# Substitutions in a helical minibinder against LolB

The surface this binder covers is a patch of β-strands and neighbouring loops on LolB, an outer-membrane lipoprotein from Colwelliaceae. It presents a valine, a leucine and several aromatic rings, along with accessible backbone groups and charged side chains of both signs. The binder is a helical protein of 73 residues. Every structure and effect described here is predicted, and none is measured.

Target sequence: MSNSRLKFPQPSKNIFITAIMLFLTACTTPLPQQPVVEQLLQDKNERAAQLAQLTSWTIKGKIAFIEGDDKQSANLYWQQDNNTLQLKLTSFLGVNVLTLSSANEQHVLTANGKTYTDDNLEDLLNQVSAIRLPVKALSYWLKGLKAQTEDVVLYSQTTQLPETLNAWVNHTYWHIDYQQYNLVNNYRLANKISIKHRDLTIKIAIHHWDID

Starting binder sequence: GILEKFIEEYPELEENFSYFYMPLEEKYFPKGKDAIIEFLNRMADEAEDSEDEEFRKSMRETRRLLLEAVEKQ

The two are predicted to dock like this:
Amino acid sequence: MSNSRLKFPQPSKNIFITAIMLFLTACTTPLPQQPVVEQLLQDKNERAAQLAQLTSWTIKGKIAFIEGDDKQSANLYWQQDNNTLQLKLTSFLGVNVLTLSSANEQHVLTANGKTYTDDNLEDLLNQVSAIRLPVKALSYWLKGLKAQTEDVVLYSQTTQLPETLNAWVNHTYWHIDYQQYNLVNNYRLANKISIKHRDLTIKIAIHHWDID
Amino acid sequence: GILEKFIEEYPELEENFSYFYMPLEEKYFPKGKDAIIEFLNRMADEAEDSEDEEFRKSMRETRRLLLEAVEKQ
Repeated sequence: MSNSRLKFPQPSKNIFITAIMLFLTACTTPLPQQPVVEQLLQDKNERAAQLAQLTSWTIKGKIAFIEGDDKQSANLYWQQDNNTLQLKLTSFLGVNVLTLSSANEQHVLTANGKTYTDDNLEDLLNQVSAIRLPVKALSYWLKGLKAQTEDVVLYSQTTQLPETLNAWVNHTYWHIDYQQYNLVNNYRLANKISIKHRDLTIKIAIHHWDID
Repeated sequence: GILEKFIEEYPELEENFSYFYMPLEEKYFPKGKDAIIEFLNRMADEAEDSEDEEFRKSMRETRRLLLEAVEKQ
């Protein structure tokens, strides 16, 4: 074949190897990786305004109460929809430890097989716990928002995300640490939250934010 | 200590002092004077976002008192 100079082995072999090498070098170009800091950066006032509009959300995770040598933990389910709240703490065996349904002025708490009702949520919670957990404030603090004007947030200098929140609620000091921020539907939310109040430490590990 | 003397002399600032003292004791005292001063200023500066004028004033006064105590060390 006089057209064997079109044959592949000599010049096309080198061209083929070169083409493969160029293709492979093009495939070694990494996708642009933005630093985690840049992906999470948001103006603190813009974030607060955005999250203030988020009135429907659900979290699932784990919660631990640590006070001295006493450690108790449970699976956490918290569903918020405007002024309605469903909170459920279950043991690792799936037994309900505590359930709370709060809607309008009707609050129902079930704990240890007993049911309590009250038209005041804080009074209801005080009936079954020596720990005065400010549930209304916590609904804001879980999002890293101030619950009242005297709450003070310290922000990361690199991301402007809340690092800590400090509050005076029910005549006592509360300190919240925020860690493990992620993007959830364009919201920057922490998945690890530590709350300190006197000798009590409450640790919340959020496995899932459900936001529609 | 300094905490007891502060509360005895300024009992009306116990709330405001708690905002500063708890993080100081756990986190900033071991890091030295410059970190303490930076923290005191950060806390008070962020408190300026409050709409409560008396709270802002009390936080500024508490920062001032704590800065004075730090400078005496």

The binder's second helix lies against target Trp168 and Tyr173, and its third crosses target Val152, Leu154 and Tyr155. The following loop and the fourth helix reach target Thr149 and Glu150. Each variant makes one substitution in the baseline, the best design so far, and is compared with it.

## Glu15→Ala

Replacing Glu15 with alanine in the binder's second helix makes the modelled interaction much weaker. Both side chains rest against target Trp168, but alanine offers the ring far less surface. Farther away, binder Ser50 and Glu51 each lose a hydrogen bond to target Thr149, so the cost may be spread across the interface.

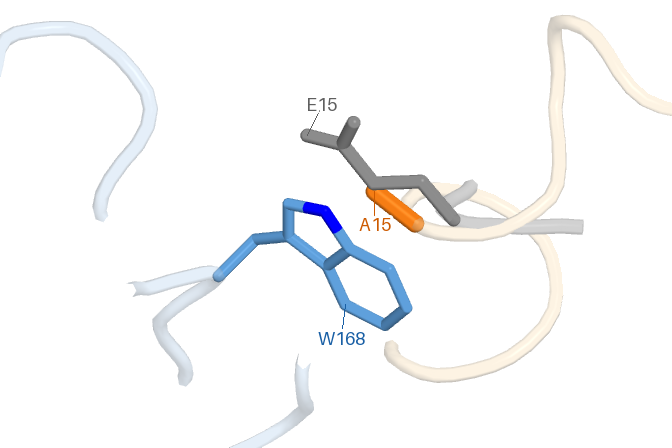
Glu15→Ala beside target Trp168, with the old side chain in gray, the new one in orange and the target in blue. Only one of the repeated predictions is pictured each time, with dashes for its possible hydrogen bonds; the text follows the consensus of the predictions, so the two can differ.

## Pro23→Ile

Isoleucine in place of Pro23, also in the second helix, ranks far lower. Proline only grazes target Asn166 and Tyr173, whereas isoleucine presses against target Tyr173, His175 and Lys196. The binder shifts: its Glu15 and Ser18 leave target Trp168, and its Phe17 and Phe20 take over. The added local contact apparently comes at the expense of the original fit.

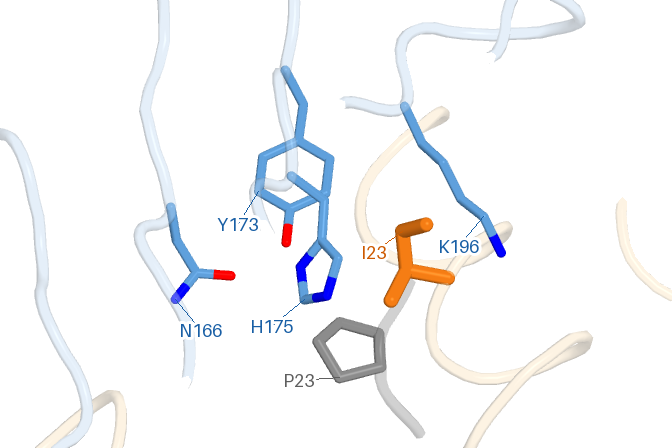
Pro23→Ile with target Asn166, Tyr173, His175 and Lys196.

## Tyr19→Met

Predicted affinity decreases when binder Tyr19 becomes methionine. From the second helix, tyrosine hydrogen-bonds to the backbone of target Glu150 and Trp168 and lies against Val152, Asn166, Ala167 and Trp168. Methionine keeps target Val152 and Asn166 and reaches Tyr173, but the backbone bonds disappear, as do some between the binder's loop and target Thr149. New hydrogen bonds from binder Glu15 and Lys27 seem insufficient to replace a ring that combines packing with a hydroxyl group.

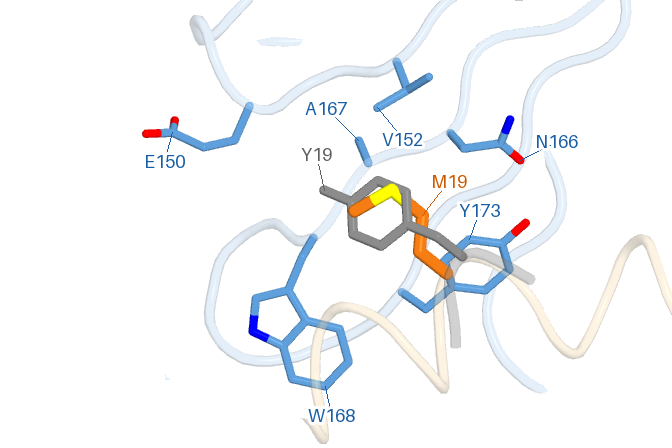
Tyr19→Met among target Glu150, Val152, Asn166, Ala167, Trp168 and Tyr173.

## Ser18→Asp

Ser18→Asp, in the binder's second helix, is predicted to be very harmful. Serine nestles against target Trp168 and Tyr173, while the aspartate variant cannot be placed reliably on the target. A likely reason is the cost of stripping water from a carboxylate beside two aromatic rings.

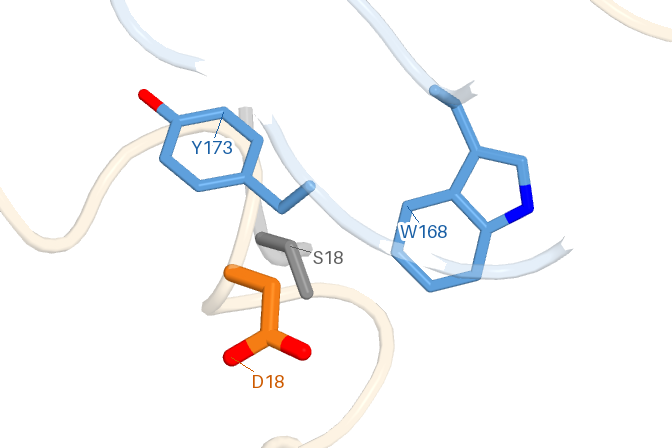
Ser18→Asp next to target Trp168 and Tyr173.

## Pro23→Asp

With aspartate at binder position 23, predicted affinity drops sharply. Proline's light contact with target Asn166 and Tyr173 gives way to a complex of uncertain geometry. Since a hydrophobic and a charged replacement both fare badly, proline's compact shape, or its effect on the course of the second helix, may be what matters.

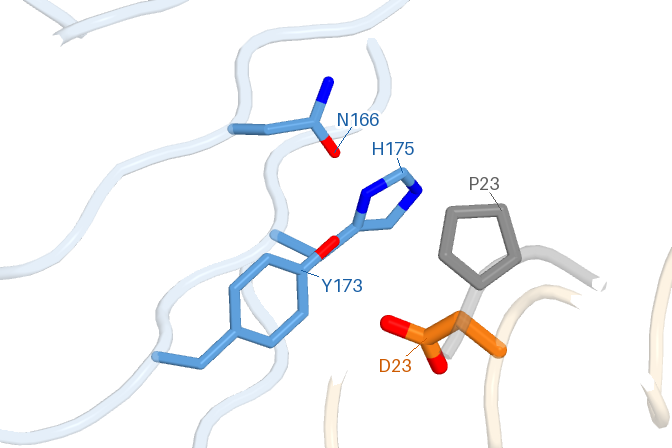
Pro23→Asp, superimposed on the baseline pose, with target Asn166, Tyr173 and His175.

## Arg42→His

Changing Arg42 to histidine in the binder's third helix is expected to reduce affinity greatly. Arginine hydrogen-bonds to the backbone of target Tyr155 and forms a salt bridge with target Glu163. Histidine, shorter and mostly uncharged, probably cannot reproduce these contacts, and no dependable binding mode emerges for the variant.

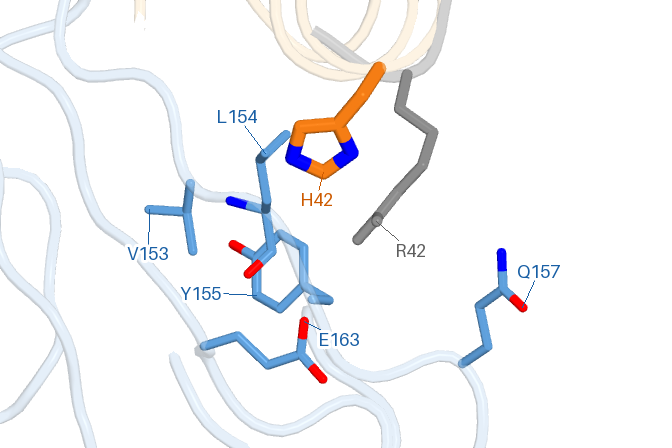
Arg42→His, overlaid on the baseline pose, near target Val153, Leu154, Tyr155, Gln157 and Glu163.

## Glu38→Asp

Shortening Glu38 to aspartate in the binder's third helix makes the modelled interaction stronger. Glutamate only brushes target Gln157, and aspartate has no persistent partner on the target. Binder Arg42 also loses its salt bridge to target Glu163, so the contacts do not explain the gain. Asp38 is carried forward in the new baseline.

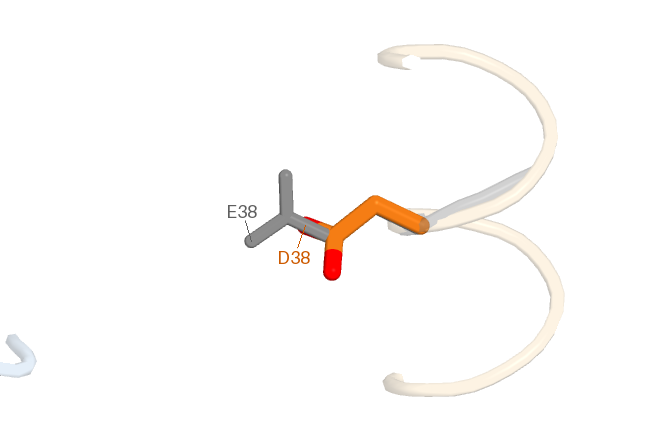
Glu38→Asp, with the earlier binder overlaid on the new pose and no target residue close enough to draw.

## Glu46→Lys

The variant with lysine for binder Glu46 ranks far below the baseline. This third-helix glutamate pairs with target Lys44 while lying along target Leu154 and Tyr155. With lysine, the binder's placement becomes uncertain, plausibly because an attraction has turned into repulsion between two positive charges.

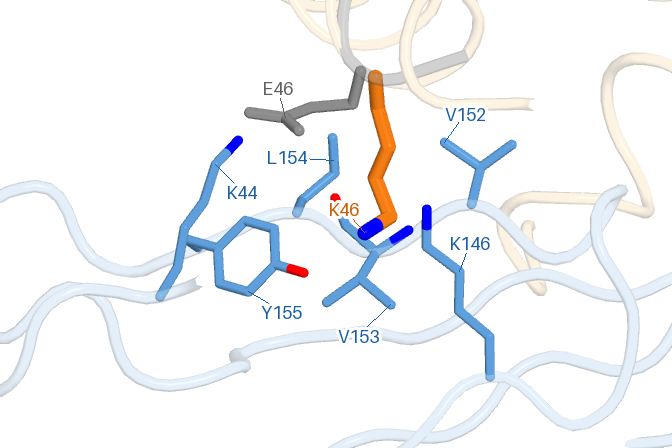
Glu46→Lys, placed on the baseline pose, with target residues including Lys44, Lys146, Leu154 and Tyr155.

## Phe39→Trp

Enlarging binder Phe39 to tryptophan greatly weakens the modelled interaction. Phenylalanine extends from the third helix onto target Leu154, a natural hydrophobic pairing. The variant has no well-defined bound position, which suggests that the larger double ring does not fit the available space.

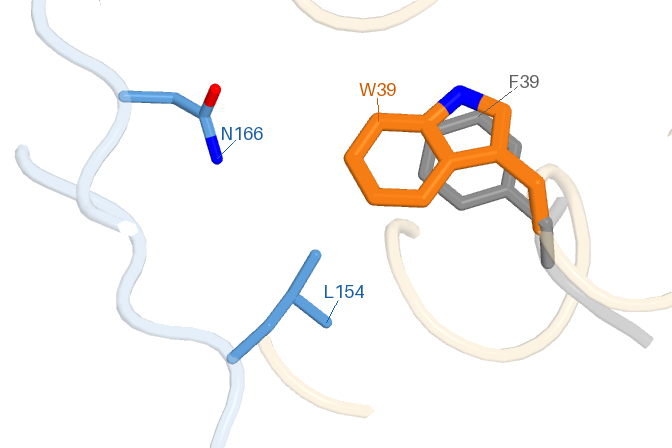
Phe39→Trp beside target Leu154 and Asn166.

## Ala47→Ile

A large decrease in predicted affinity follows Ala47→Ile in the binder's third helix. Alanine makes only glancing contact with target Val152, which might look like room for a bigger hydrophobic group. With isoleucine, however, the complex is not modelled reliably, perhaps because the branched side chain crowds its neighbours.

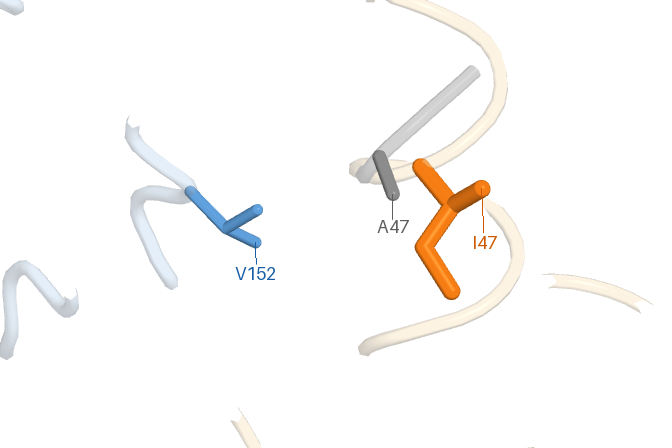
Ala47→Ile with target Val152.

## Lys5→Glu

Lys5→Glu, in the binder's first helix, is predicted to be harmful. Neither residue keeps a lasting contact with the target. Elsewhere, binder Glu15 comes near the similarly charged target Glu150, while binder Lys27 gains a salt bridge to target Asp177. These changes pull in opposite directions and leave the cause unclear.

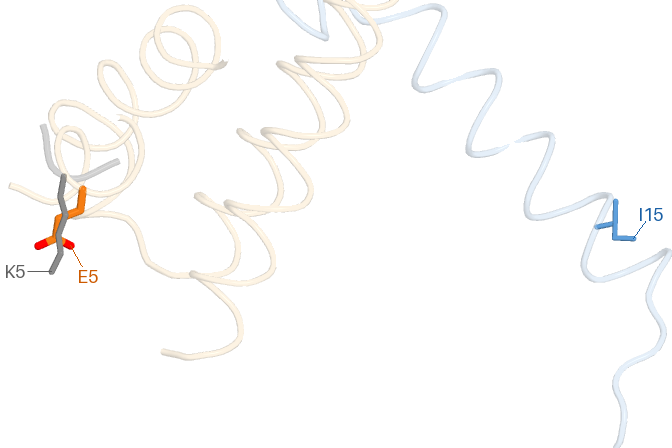
Lys5→Glu with target Ile15.

## Asp52→Asn

Predicted affinity increases when binder Asp52 becomes asparagine. In the loop before the fourth helix, aspartate holds a negative charge close to target Glu150. Asparagine is about the same size but neutral, and it both hydrogen-bonds to that glutamate and rests against it. The gain probably comes from exchanging repulsion for a favorable polar contact. Asn52 joins Asp38 in the baseline.

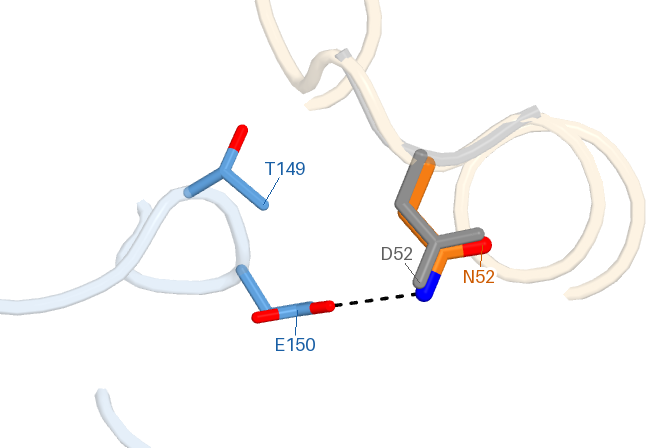
Asp52→Asn beside target Thr149 and Glu150.

## Tyr10→His

Histidine in place of binder Tyr10 is predicted to be harmless, ranking about level with the baseline. The position lies in the loop after the first helix, and neither side chain engages the target consistently, which fits the lack of change. The baseline keeps tyrosine.

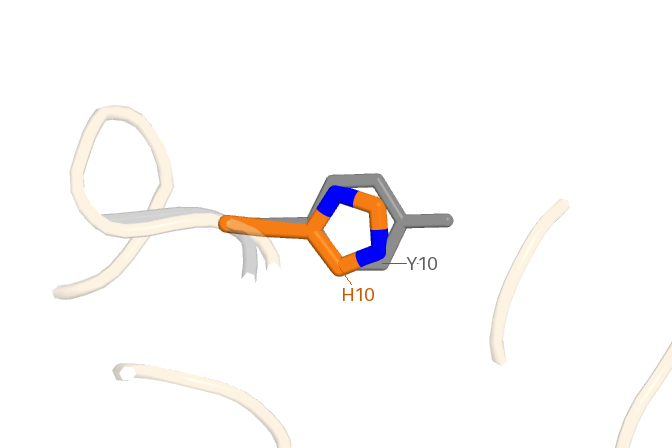
Tyr10→His, with no target residue near enough to be shown.

## Glu46→Ile

Isoleucine at binder position 46 is expected to reduce affinity severely. It could in principle suit target Leu154 and Tyr155, but it cannot keep glutamate's salt bridge to target Lys44, and the variant finds no convincing placement. Together with the lysine result, this suggests that the negative charge matters at this point on the third helix.

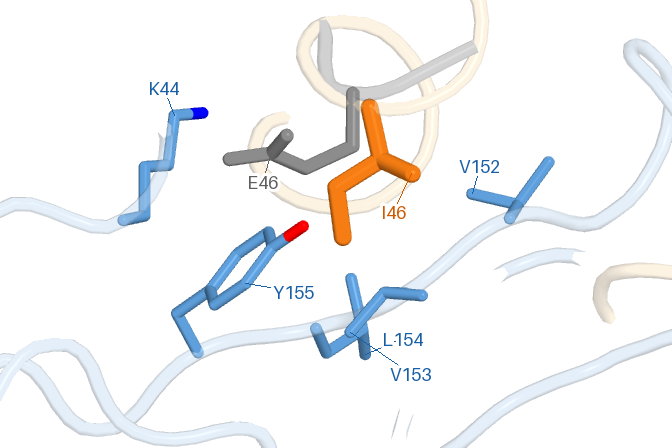
Glu46→Ile, superimposed on the baseline pose, with target Lys44, Val152, Val153, Leu154 and Tyr155.

## Arg42→Asp

The modelled interaction gets much weaker with aspartate for binder Arg42. In the current baseline, arginine still bonds to the backbone of target Tyr155, though it no longer pairs with target Glu163. The variant's bound arrangement is unresolved. Aspartate may be repelled by Glu163, but the poor showing of histidine too points to a need for arginine's reach and hydrogen-bond donors.

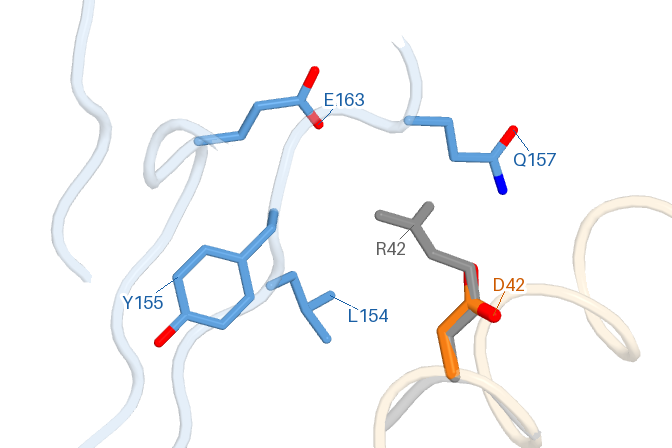
Arg42→Asp, overlaid on the baseline pose, near target Leu154, Tyr155, Gln157 and Glu163.

## Phe55→Tyr

Phe55→Tyr, in the binder's fourth helix, ranks far lower. Phenylalanine sits against target Glu150 and Val152. Tyrosine adds only a hydroxyl, yet the prediction no longer settles on a binding mode. The tip of the ring may lack either the room or a partner for a polar group.

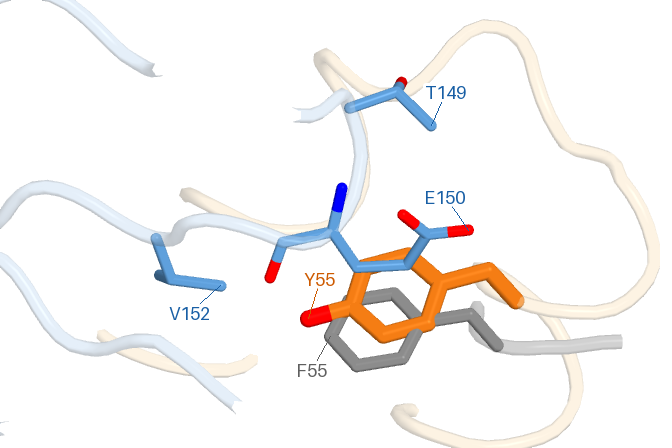
Phe55→Tyr, placed on the baseline pose, with target Thr149, Glu150 and Val152.

## Phe55→Lys

Replacing binder Phe55 with lysine is predicted to be very harmful. Lysine might seem a match for target Glu150, but it removes the ring that covers that residue and Val152, and the resulting complex is poorly defined. Both substitutions here are consistent with a close-fitting, nonpolar site.

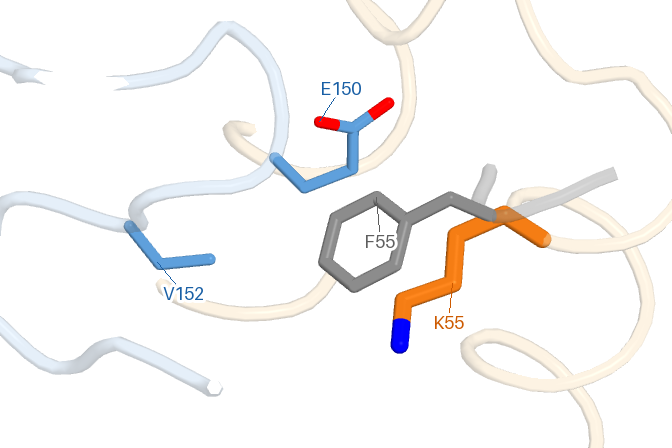
Phe55→Lys next to target Glu150 and Val152.

## The final design

The best design of the series carries Glu38→Asp and Asp52→Asn. It ranks far higher than the start, and its interface is predicted with confidence.

Final binder sequence: GILEKFIEEYPELEENFSYFYMPLEEKYFPKGKDAIIDFLNRMADEAEDSENEEFRKSMRETRRLLLEAVEKQ

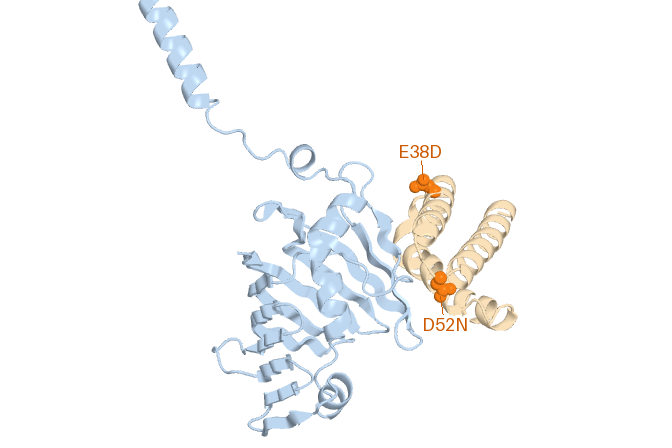
The whole final complex, with the target in pale blue, the binder in pale orange, and binder Asp38 and Asn52 as orange spheres.

## What LolB wants from a binder

Along the binder's second helix, the predictions favor a close fit around target Trp168 and Tyr173. That means glutamate over alanine at 15, a small uncharged serine at 18, proline at 23, and a tyrosine at 19 that both packs and bonds to the target backbone. Binder Phe39, Met43 and Phe55 cover the hydrophobic patch at target Val152 and Leu154, with a small Ala47 alongside.

Among the binder's polar positions, the predictions favor a long hydrogen-bond donor at 42, an acid at 46 facing target Lys44, and a neutral amide at 52 facing target Glu150. Aspartate is preferred to glutamate at 38 for reasons that remain unclear. Binder Glu26 and Asp49 form further salt bridges, and Ser50 and Glu51 bond to target Thr149, but these positions, like Met43, are untested.

The predictions argue against extra bulk at 39 or 47, polar groups at 55, and negative charge at 18, 23, 42 or 52. They also disfavor giving up the salt bridge at 46, or adding local contacts that displace the second helix from its seat on the target's aromatic rings.